Client: What surface does this antibody Fv cover on actin-related protein 2/3 complex subunit 5 from Anaeramoeba flamelloides?

The target sequence is: MSLSQFLENPPYESEPQEKQRIYEQVINSLSDTADNKMKDTCNNLDTDQQDALMRYIYKGLENCDSSLKLLKWHGVLSEVAGLGCIMRVMSEKRKRVL

The starting design is: VH: QVQLQESGPGLVKPSETLSLTCTVSGFTMSMYLLHWVRQAPGKGLEWLGVIAALNKTEYNTPFTSRLTISVDTSKNQFSLKLSSVTAADTAVYYCARDSYAAMAHWGQGTLVTVSS VL: EIVLTQSPDFQSVTPKEKVTITCRASQSVGENLHWYQQKPDQSPKLLIKHADELESGIPSRFSGSGSGTDFTLTINSLEAEDAATYYCQQNDAFPLTFGQGTKLEIK

Predicted structure:
Amino acid sequence: MSLSQFLENPPYESEPQEKQRIYEQVINSLSDTADNKMKDTCNNLDTDQQDALMRYIYKGLENCDSSLKLLKWHGVLSEVAGLGCIMRVMSEKRKRVL
Amino acid sequence: QVQLQESGPGLVKPSETLSLTCTVSGFTMSMYLLHWVRQAPGKGLEWLGVIAALNKTEYNTPFTSRLTISVDTSKNQFSLKLSSVTAADTAVYYCARDSYAAMAHWGQGTLVTVSS
Amino acid sequence: EIVLTQSPDFQSVTPKEKVTITCRASQSVGENLHWYQQKPDQSPKLLIKHADELESGIPSRFSGSGSGTDFTLTINSLEAEDAATYYCQQNDAFPLTFGQGTKLEIK
């Protein structure tokens, strides 16, 4: 299953073990993406997918202290998606990926 | 227009805490990586650390016990505190914003001298 | 920690000549290698990102190449204003590191 497929139907309503399984696959996919492909990846996502990706990035940063890759993803997505993405992710607490 | 400006005392006594502030304008800090870099007189560039979203920080190995980087969103500032300074900490200190690839925007730098 | 070693440390060059500066990483950094220019009493200025992408506003006489461990900054037809110290920097892994610098002077 591709990154875009994981982001199309985020597991907001899923049981904790399913959320964890999908989270691990998303983090692995982000880790496997070359840095120079991040911008195109973000540009090809719709707003809901971008918001889901930001939720995974924030959760990954919360759980992983030295993830340079996730910090790069955060920078790229923030530039592509803008402040509105960050504000929606920070304010909507019922949409949790983990 | 993106601007960064370092400020703080130019002279710090040995064993005390070096405290600097970077005041920013033209961008939202939570959307970028914010770095501190220093340069001792006549020497090369040395990366100190970064602060990012959720106040996540990463520090260069020699500084992990002495360095704190923090953000004050209400003042459009991020700050550096370096404890227990010695003469080896004498340097020009820069703040920088990382565009998604590299540090494209820098402050003008401020010299800090550690001396009795 | 990834050590970046630049060559040469210092070079005195004639205007309009081609200049090459190398940067060797102690382990692969992929394309996560960037070049900065620093003139005396000034802040560093980004020239090249991701090994070969020219930063907006930088003259086309500057170019970069390489991947993995071996990288080159090239200045085609050196101008007098290019007298500066040049640094490579990697962001493939924490801690971020800079090369020791290459100082170019005009003859």
């Amino acid at each position: 299953m591709s990154l875009s497929q994981f982001l199309e139907n985020p597991p907001y309503e899923s049981e904790p073990q399913e959320k964890q399984r999908i989270y691990e696959q998303v983090i692995n996919s982000l880790s496997d993406t070359a840095d120079n492909k991040m911008k195109d990846t973000c540009n090809n996502l719709d707003t809901d997918q971008q918001d889901a990706l930001m939720r995974y990035i924030y959760k990954g940063l919360e759980n992983c202290d030295s993830s340079l890759k996730l910090l790069k993803w955060h920078g790229v997505l923030s530039e592509v998606a803008g402040l509105g993405c960050i504000m929606r992710v920070m304010s909507e607490k019922r949409k949790r990926v983990l | 227009q993106v601007q960064l400006q370092e400020s703080g005392p130019g002279l710090v006594k040995p064993s005390e805490t070096l405290s600097l502030t970077c005041t920013v304008s033209g961008f939202t800090m939570s959307m970028y990586l914010l770095h501190w870099v220093r340069q001792a007189p006549g020497k090369g560039l040395e990366w100190l650390g970064v602060i990012a979203a959720l106040n996540k920080t990463e520090y260069n190995t020699p500084f992990t016990s002495r360095l704190t980087i923090s953000v004050d969103t209400s003042k459009n500032q991020f700050s550096l505190k370096l404890s227990s300074v010695t003469a080896a900490d004498t340097a020009v200190y820069y703040c920088a914003r990382d565009s998604y690839a590299a540090m494209a925007h820098w402050g003008q730098g401020t010299l800090v001298t550690v001396s009795s | 920690e990834i050590v970046l070693t630049q060559s040469p440390d210092f070079q005195s060059v004639t205007p309009k000549e081609k200049v090459t500066i190398t940067c060797r990483a102690s382990q692969s950094v992929g394309e996560n290698l960037h070049w900065y220019q620093q003139k005396p009493d000034q802040s560093p200025k980004l020239l090249i990102k991701h090994a070969d992408e020219l930063e907006s506003g930088i003259p086309s006489r500057f170019s970069g190449s390489g991947s993995g461990t071996d990288f080159t900054l090239t200045i085609n037809s050196l101008e007098a204003e290019d007298a500066a110290t040049y640094y490579c920097q990697q962001n493939d892994a924490f801690p971020l590191t800079f090369g020791q610098g290459t100082k170019l002077e005009i003859k």

Consultant: It covers a mostly helical face, with hydrophobic L68, L71, L83 and I86 among charged D35, K39, K72 and E79. Target residues have no prefix, while H: and L: mark the binder's heavy and light chains, each numbered sequentially. Every structure and binding effect we discuss is computed, not measured.

Client: With the starting design as the template, our running best, what does L:N91P in CDR-L3 do?

Consultant: It is predicted to weaken binding. L:N91 rests against K72 and makes a backbone hydrogen bond with it, whereas the proline candidate has no reliable placement. Proline's ring may distort that backbone.

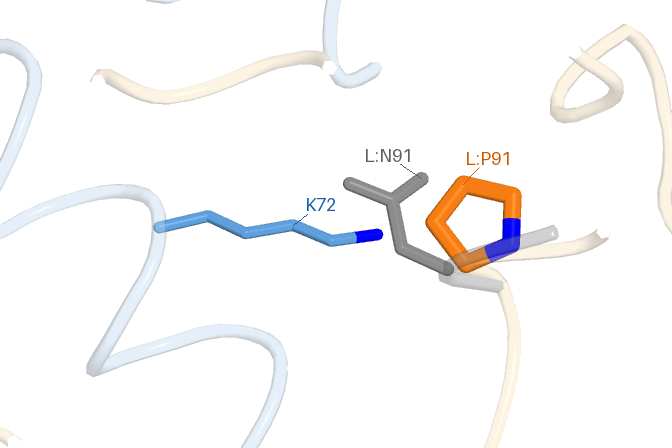
L:N91P beside K72, with the old side chain gray, the new one orange and target residues blue. In every panel, a dashed line is a polar contact in that particular model; the description keeps to bonds found in a majority of the models.

Client: What about H:L33I, L:D92G and L:L96F together?

Consultant: Predicted affinity falls. In the template, H:L33 sits on L71, L:D92 grazes L68 and K72, and L:L96 makes no stable contact. The candidate's binding geometry is uncertain, and no single substitution can be blamed.

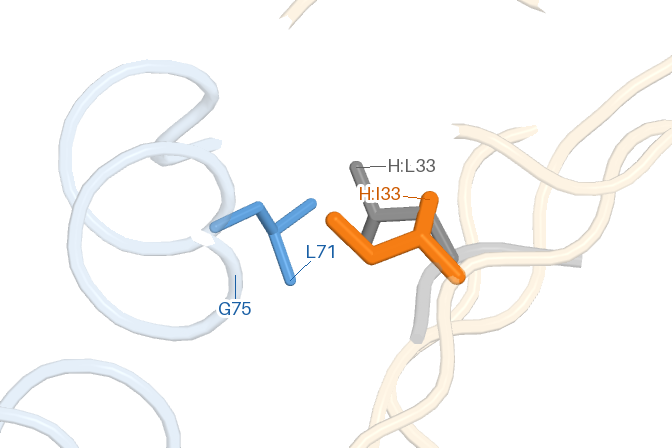
H:L33I, overlaid on the template's pose, with L71 and G75.

Client: And L:E31K in CDR-L1?

Consultant: It is predicted to be beneficial, and this candidate becomes the template. The glutamate hydrogen-bonds to N36, which the lysine only brushes, so the contacts do not explain the gain. Reversing the charge may suit neighbouring D35.

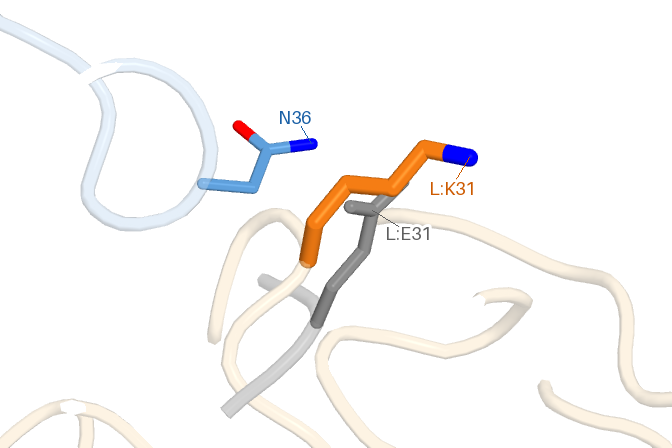
L:E31K beside N36.

Client: How does H:Y100R with L:N32R fare?

Consultant: It is far less likely to bind, by the model. H:Y100 lies against V76 and L:N32 hydrogen-bonds to D35, but with the arginines no dependable complex emerges. Two long cations may crowd the interface or repel K39 and K72.

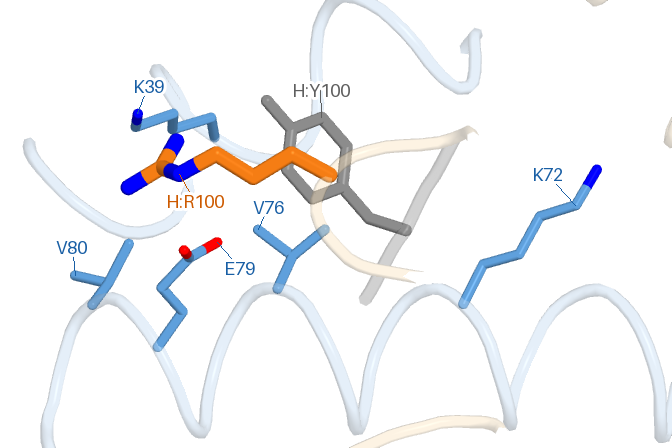
H:Y100R, overlaid on the template's pose, with K39, K72, V76 and E79.

Client: What does H:L54Y do in CDR-H2?

Consultant: It is predicted to diminish binding. Tyrosine keeps the leucine's contact with Y58 and reaches M90, but L:H50 loses its packing against D35, and L:N91 against K72. The larger ring may shift the Fv at the light chain's expense.

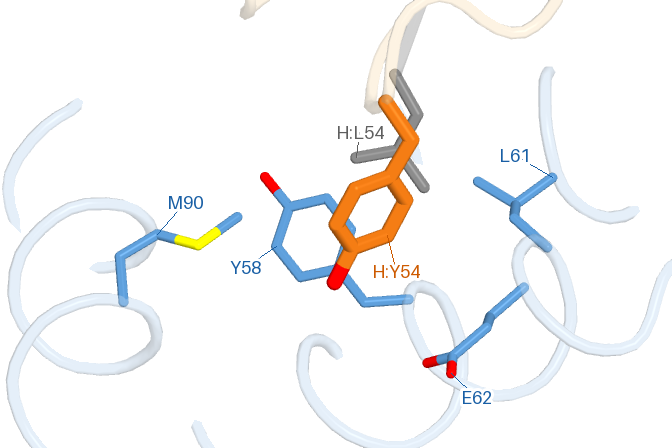
H:L54Y with Y58, L61, E62 and M90.

Client: And L:N32K alone?

Consultant: Predicted affinity falls sharply. The asparagine nestles against D35 and hydrogen-bonds to it, while the lysine candidate cannot be placed with confidence. Lysine complements aspartate in charge, but may be too long here.

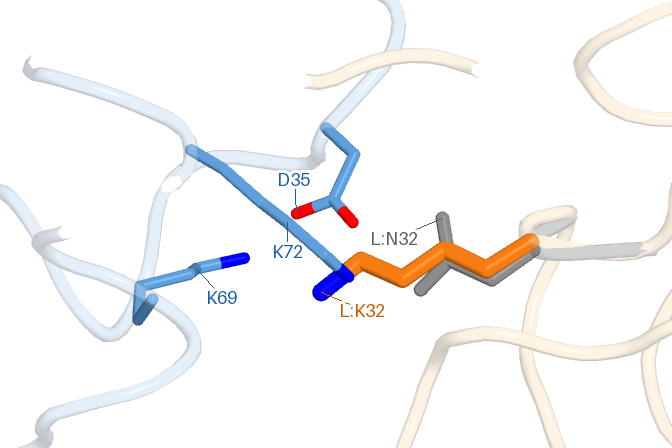
L:N32K, overlaid on the template's pose, with D35, K69 and K72.

Client: What about H:L54D, H:S99G and L:D92S?

Consultant: The combination is predicted to be strongly deleterious. It removes the leucine against Y58, the serine hydrogen-bonded to E79 and a marginal contact at L:D92, leaving no clear binding mode. Lost packing and a lost hydroxyl could both contribute.

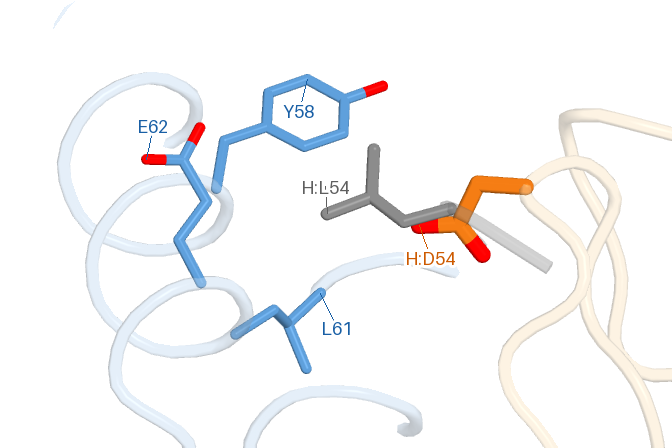
H:L54D, overlaid on the template's pose, with Y58, L61 and E62.

Client: How about L:N91D with L:A93E in CDR-L3?

Consultant: The pair is predicted to strengthen binding, and both enter the template. L:D91 keeps the backbone hydrogen bond and packing with K72 and adds a salt bridge to it, although it lies near the like charge of D35. L:E93 only skims L68, as the alanine does. Extra negative charge may suit K72, but this candidate does not separate the two substitutions.

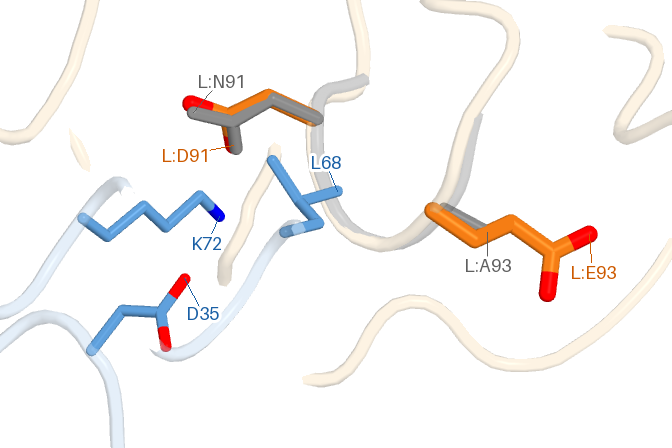
L:N91D and L:A93E with D35, L68 and K72.

Client: What does H:Y100D do in CDR-H3?

Consultant: Predicted affinity rises greatly, and the substitution is carried forward. The tyrosine lies against V76 and E79, whereas the aspartate meets K39 and makes a backbone hydrogen bond with E79. A short acid probably suits the nearby lysine better than a bulky ring, and may let the loop settle closer.

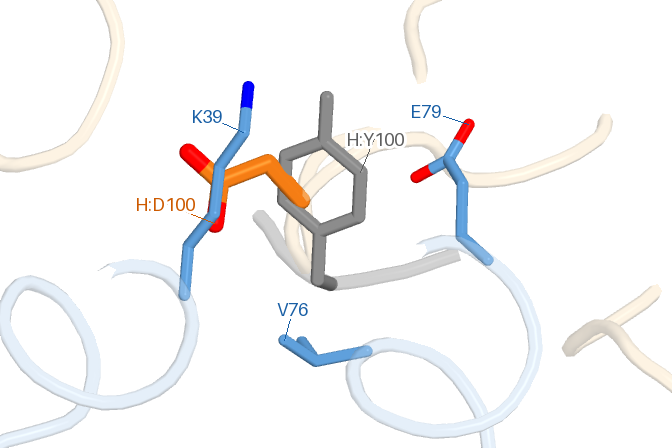
H:Y100D with K39, V76 and E79.

Client: And H:S30R in CDR-H1?

Consultant: It is predicted to be neutral, so the template stays. Serine just reaches H74, and arginine adds glancing contacts with L83, I86, M87 and M90, apparently too light to matter.

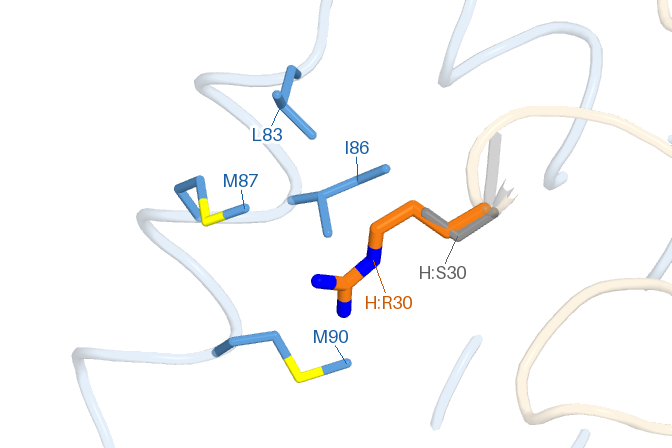
H:S30R with L83, I86, M87 and M90.

Client: What happens with H:A52F and L:D92I?

Consultant: They are predicted to weaken binding severely. The small H:A52 fits against L71, while L:D92 lies at the fringe of L68 and K72. The candidate has no trustworthy placement. A phenyl ring may not fit beside L71, though the isoleucine could also be responsible.

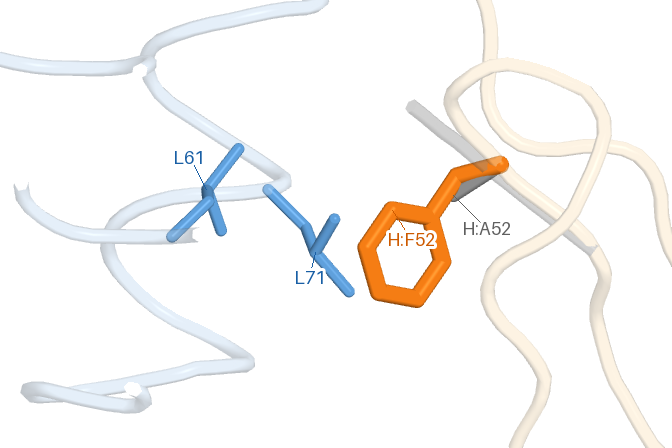
H:A52F, overlaid on the template's pose, with L61 and L71.

Client: And H:Y32L, L:D91K and L:D92L?

Consultant: This candidate is much less likely to bind, by the model, and its position is unresolved. It gives up the tyrosine against E79, the salt bridge to K72 and the peripheral acid L:D92. Facing K72 with another lysine is one plausible cause.

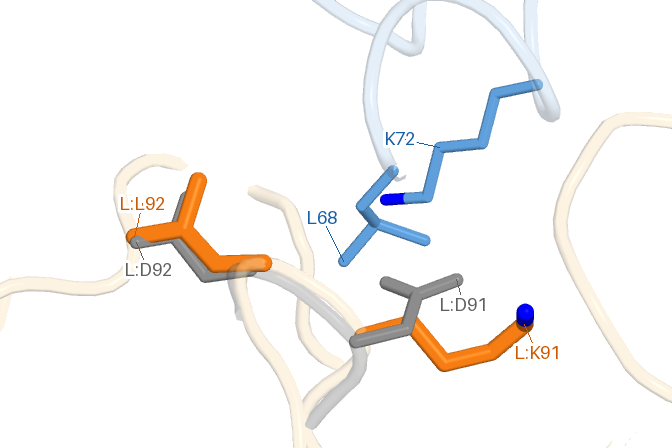
L:D91K and L:D92L, overlaid on the template's pose, with L68 and K72.

Client: What about H:S30I?

Consultant: Predicted affinity falls steeply. Where serine hardly meets H74, isoleucine presses on I86, and H:T28 picks up L83. However, H:A52 leaves L71, H:L54 leaves Y58, and H:K56 loses its hydrogen bond to the L61 backbone. Since flexible arginine is tolerated, the branched residue's firmer packing may be pulling CDR-H2 out of place.

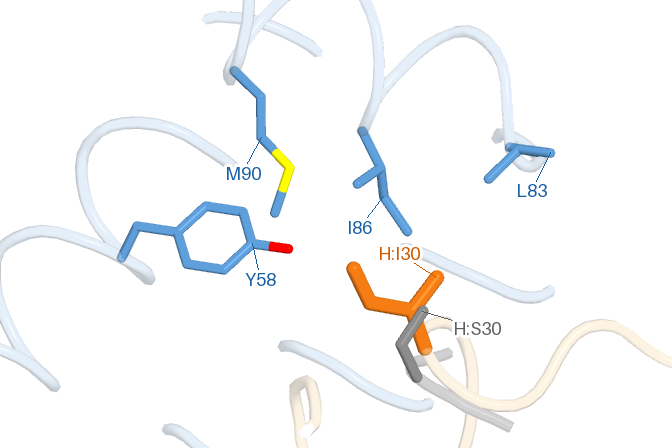
H:S30I with Y58, L83, I86 and M90.

Client: How does L:N32Y fare?

Consultant: It is predicted to diminish binding greatly. The asparagine that hydrogen-bonds to D35 is gone, and no convincing complex forms. Alongside the lysine and arginine candidates, this suggests that large side chains do not fit here, charged or not.

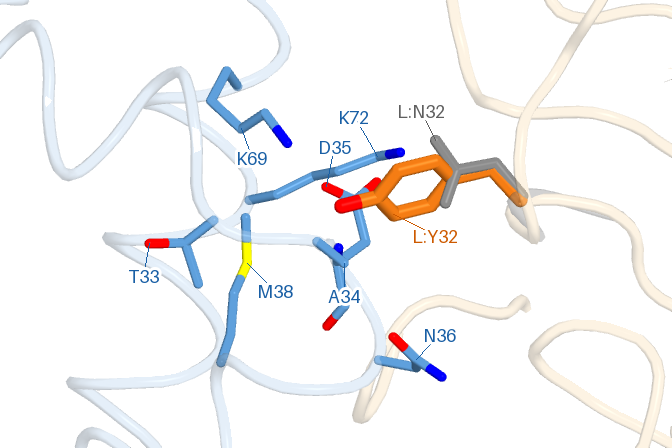
L:N32Y, overlaid on the template's pose, with D35, N36, K69 and K72.

Client: What if L:D91N restores the original asparagine?

Consultant: Predicted affinity is about unchanged, and the template keeps L:D91. The backbone hydrogen bond to K72 survives, while the salt bridge, the packing and the like-charge pairing with D35 disappear. L:N32 also loses its hydrogen bond to D35, and L:K49 approaches the like charge of K39. The salt bridge seems to bring little net benefit in this template, perhaps because repulsion from D35 offsets it.

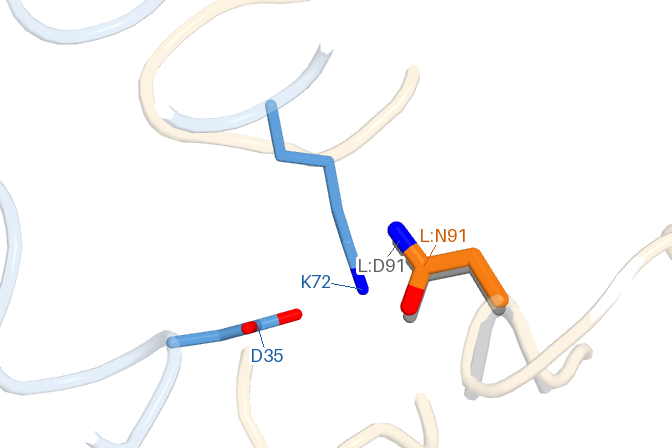
L:D91N with D35 and K72.

Client: And H:Y32N with H:L33R in CDR-H1?

Consultant: They are predicted to be highly deleterious. The asparagine loses the tyrosine's contact with E79, and L:F94 comes off L71. The arginine stays on L71, hydrogen-bonds to its backbone and reaches K72, while H:M31 gains I86 and H:D100 forms a salt bridge with K39. The lost packing, or a cation beside L71 and K72, may outweigh those gains.

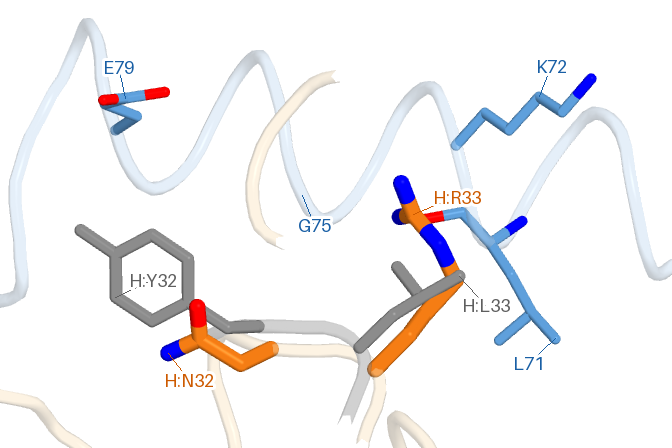
H:L33R and H:Y32N with L71, K72, G75 and E79.

Client: What about H:M29P, H:A52G and L:L96F?

Consultant: Together they are predicted to boost binding, and all three join the template. L:F96 reaches L68, where leucine has no lasting contact. H:G52 keeps only a trace of the alanine's contact with L71, and neither H:M29 nor H:P29 engages the target steadily. H:M31 gains I86 and a backbone hydrogen bond to S78, H:L33 gains K72, and L:F94 loses L71. The Fv may seat better overall, but no substitution is isolated, and L:L96F also appears in an earlier, unfavorable combination.

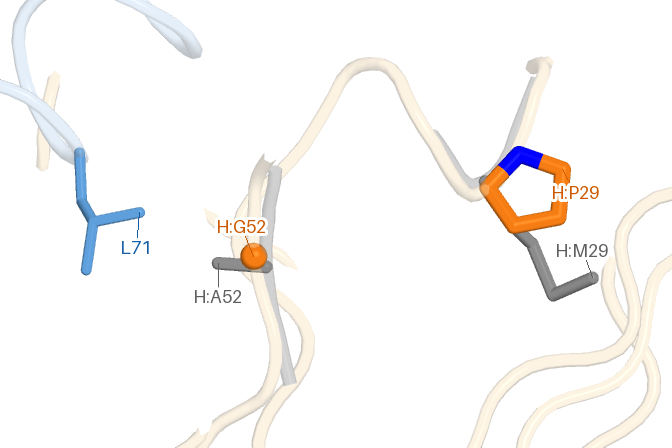
H:A52G and H:M29P with L71.

Client: And H:G52R?

Consultant: Predicted affinity falls a long way. Glycine scarcely touches L71, and with arginine the Fv finds no settled position. As the phenylalanine candidate also suggests, there is probably room only for a small residue.

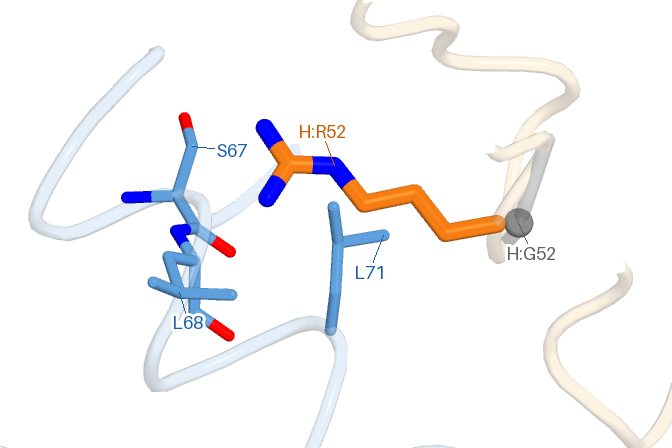
H:G52R, overlaid on the template's pose, with S67, L68 and L71.

Client: Which design is best overall?

Consultant: The current template, which is far more likely to bind than the start, by the model, and has a confidently predicted interface. It carries H:M29P, H:A52G, H:Y100D, L:E31K, L:N91D, L:A93E and L:L96F.

Its sequence is: VH: QVQLQESGPGLVKPSETLSLTCTVSGFTPSMYLLHWVRQAPGKGLEWLGVIGALNKTEYNTPFTSRLTISVDTSKNQFSLKLSSVTAADTAVYYCARDSDAAMAHWGQGTLVTVSS VL: EIVLTQSPDFQSVTPKEKVTITCRASQSVGKNLHWYQQKPDQSPKLLIKHADELESGIPSRFSGSGSGTDFTLTINSLEAEDAATYYCQQDDEFPFTFGQGTKLEIK

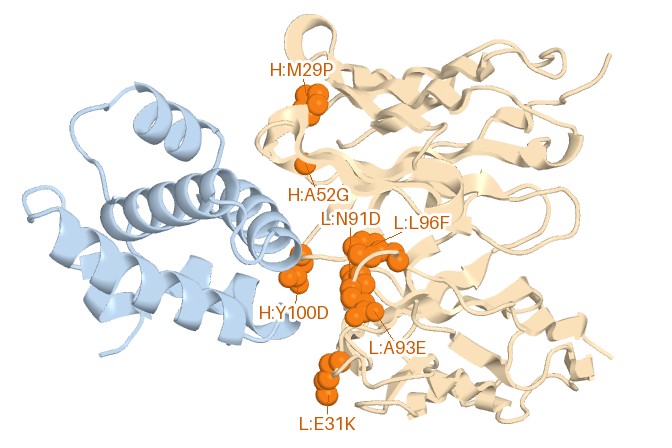
The final complex, with the target pale blue, the binder pale orange and side chains that differ from the start as orange spheres.

Client: So what does this target want from a binder?

Consultant: The predictions favor hydrophobic side chains over its helices: H:M31 against L83 and I86, H:L33 on L71, H:L54 on Y58, and L:F94 and L:F96 on L68. Around these they favor short polar residues, with H:D100 by K39, L:N32 at D35, and L:D91 or L:N91 at K72. In the modelled complex, H:Y32, H:R97 and H:S99 hold E79 through packing, a salt bridge and a hydrogen bond, while H:K56 bonds to the L61 backbone.

They disfavor bulk in place of H:G52 or L:N32, proline at L:91, and combinations that put positive charge near K39 or K72. They also argue against new contacts at the edge, as with H:S30I and H:L54Y, when established contacts are lost in exchange.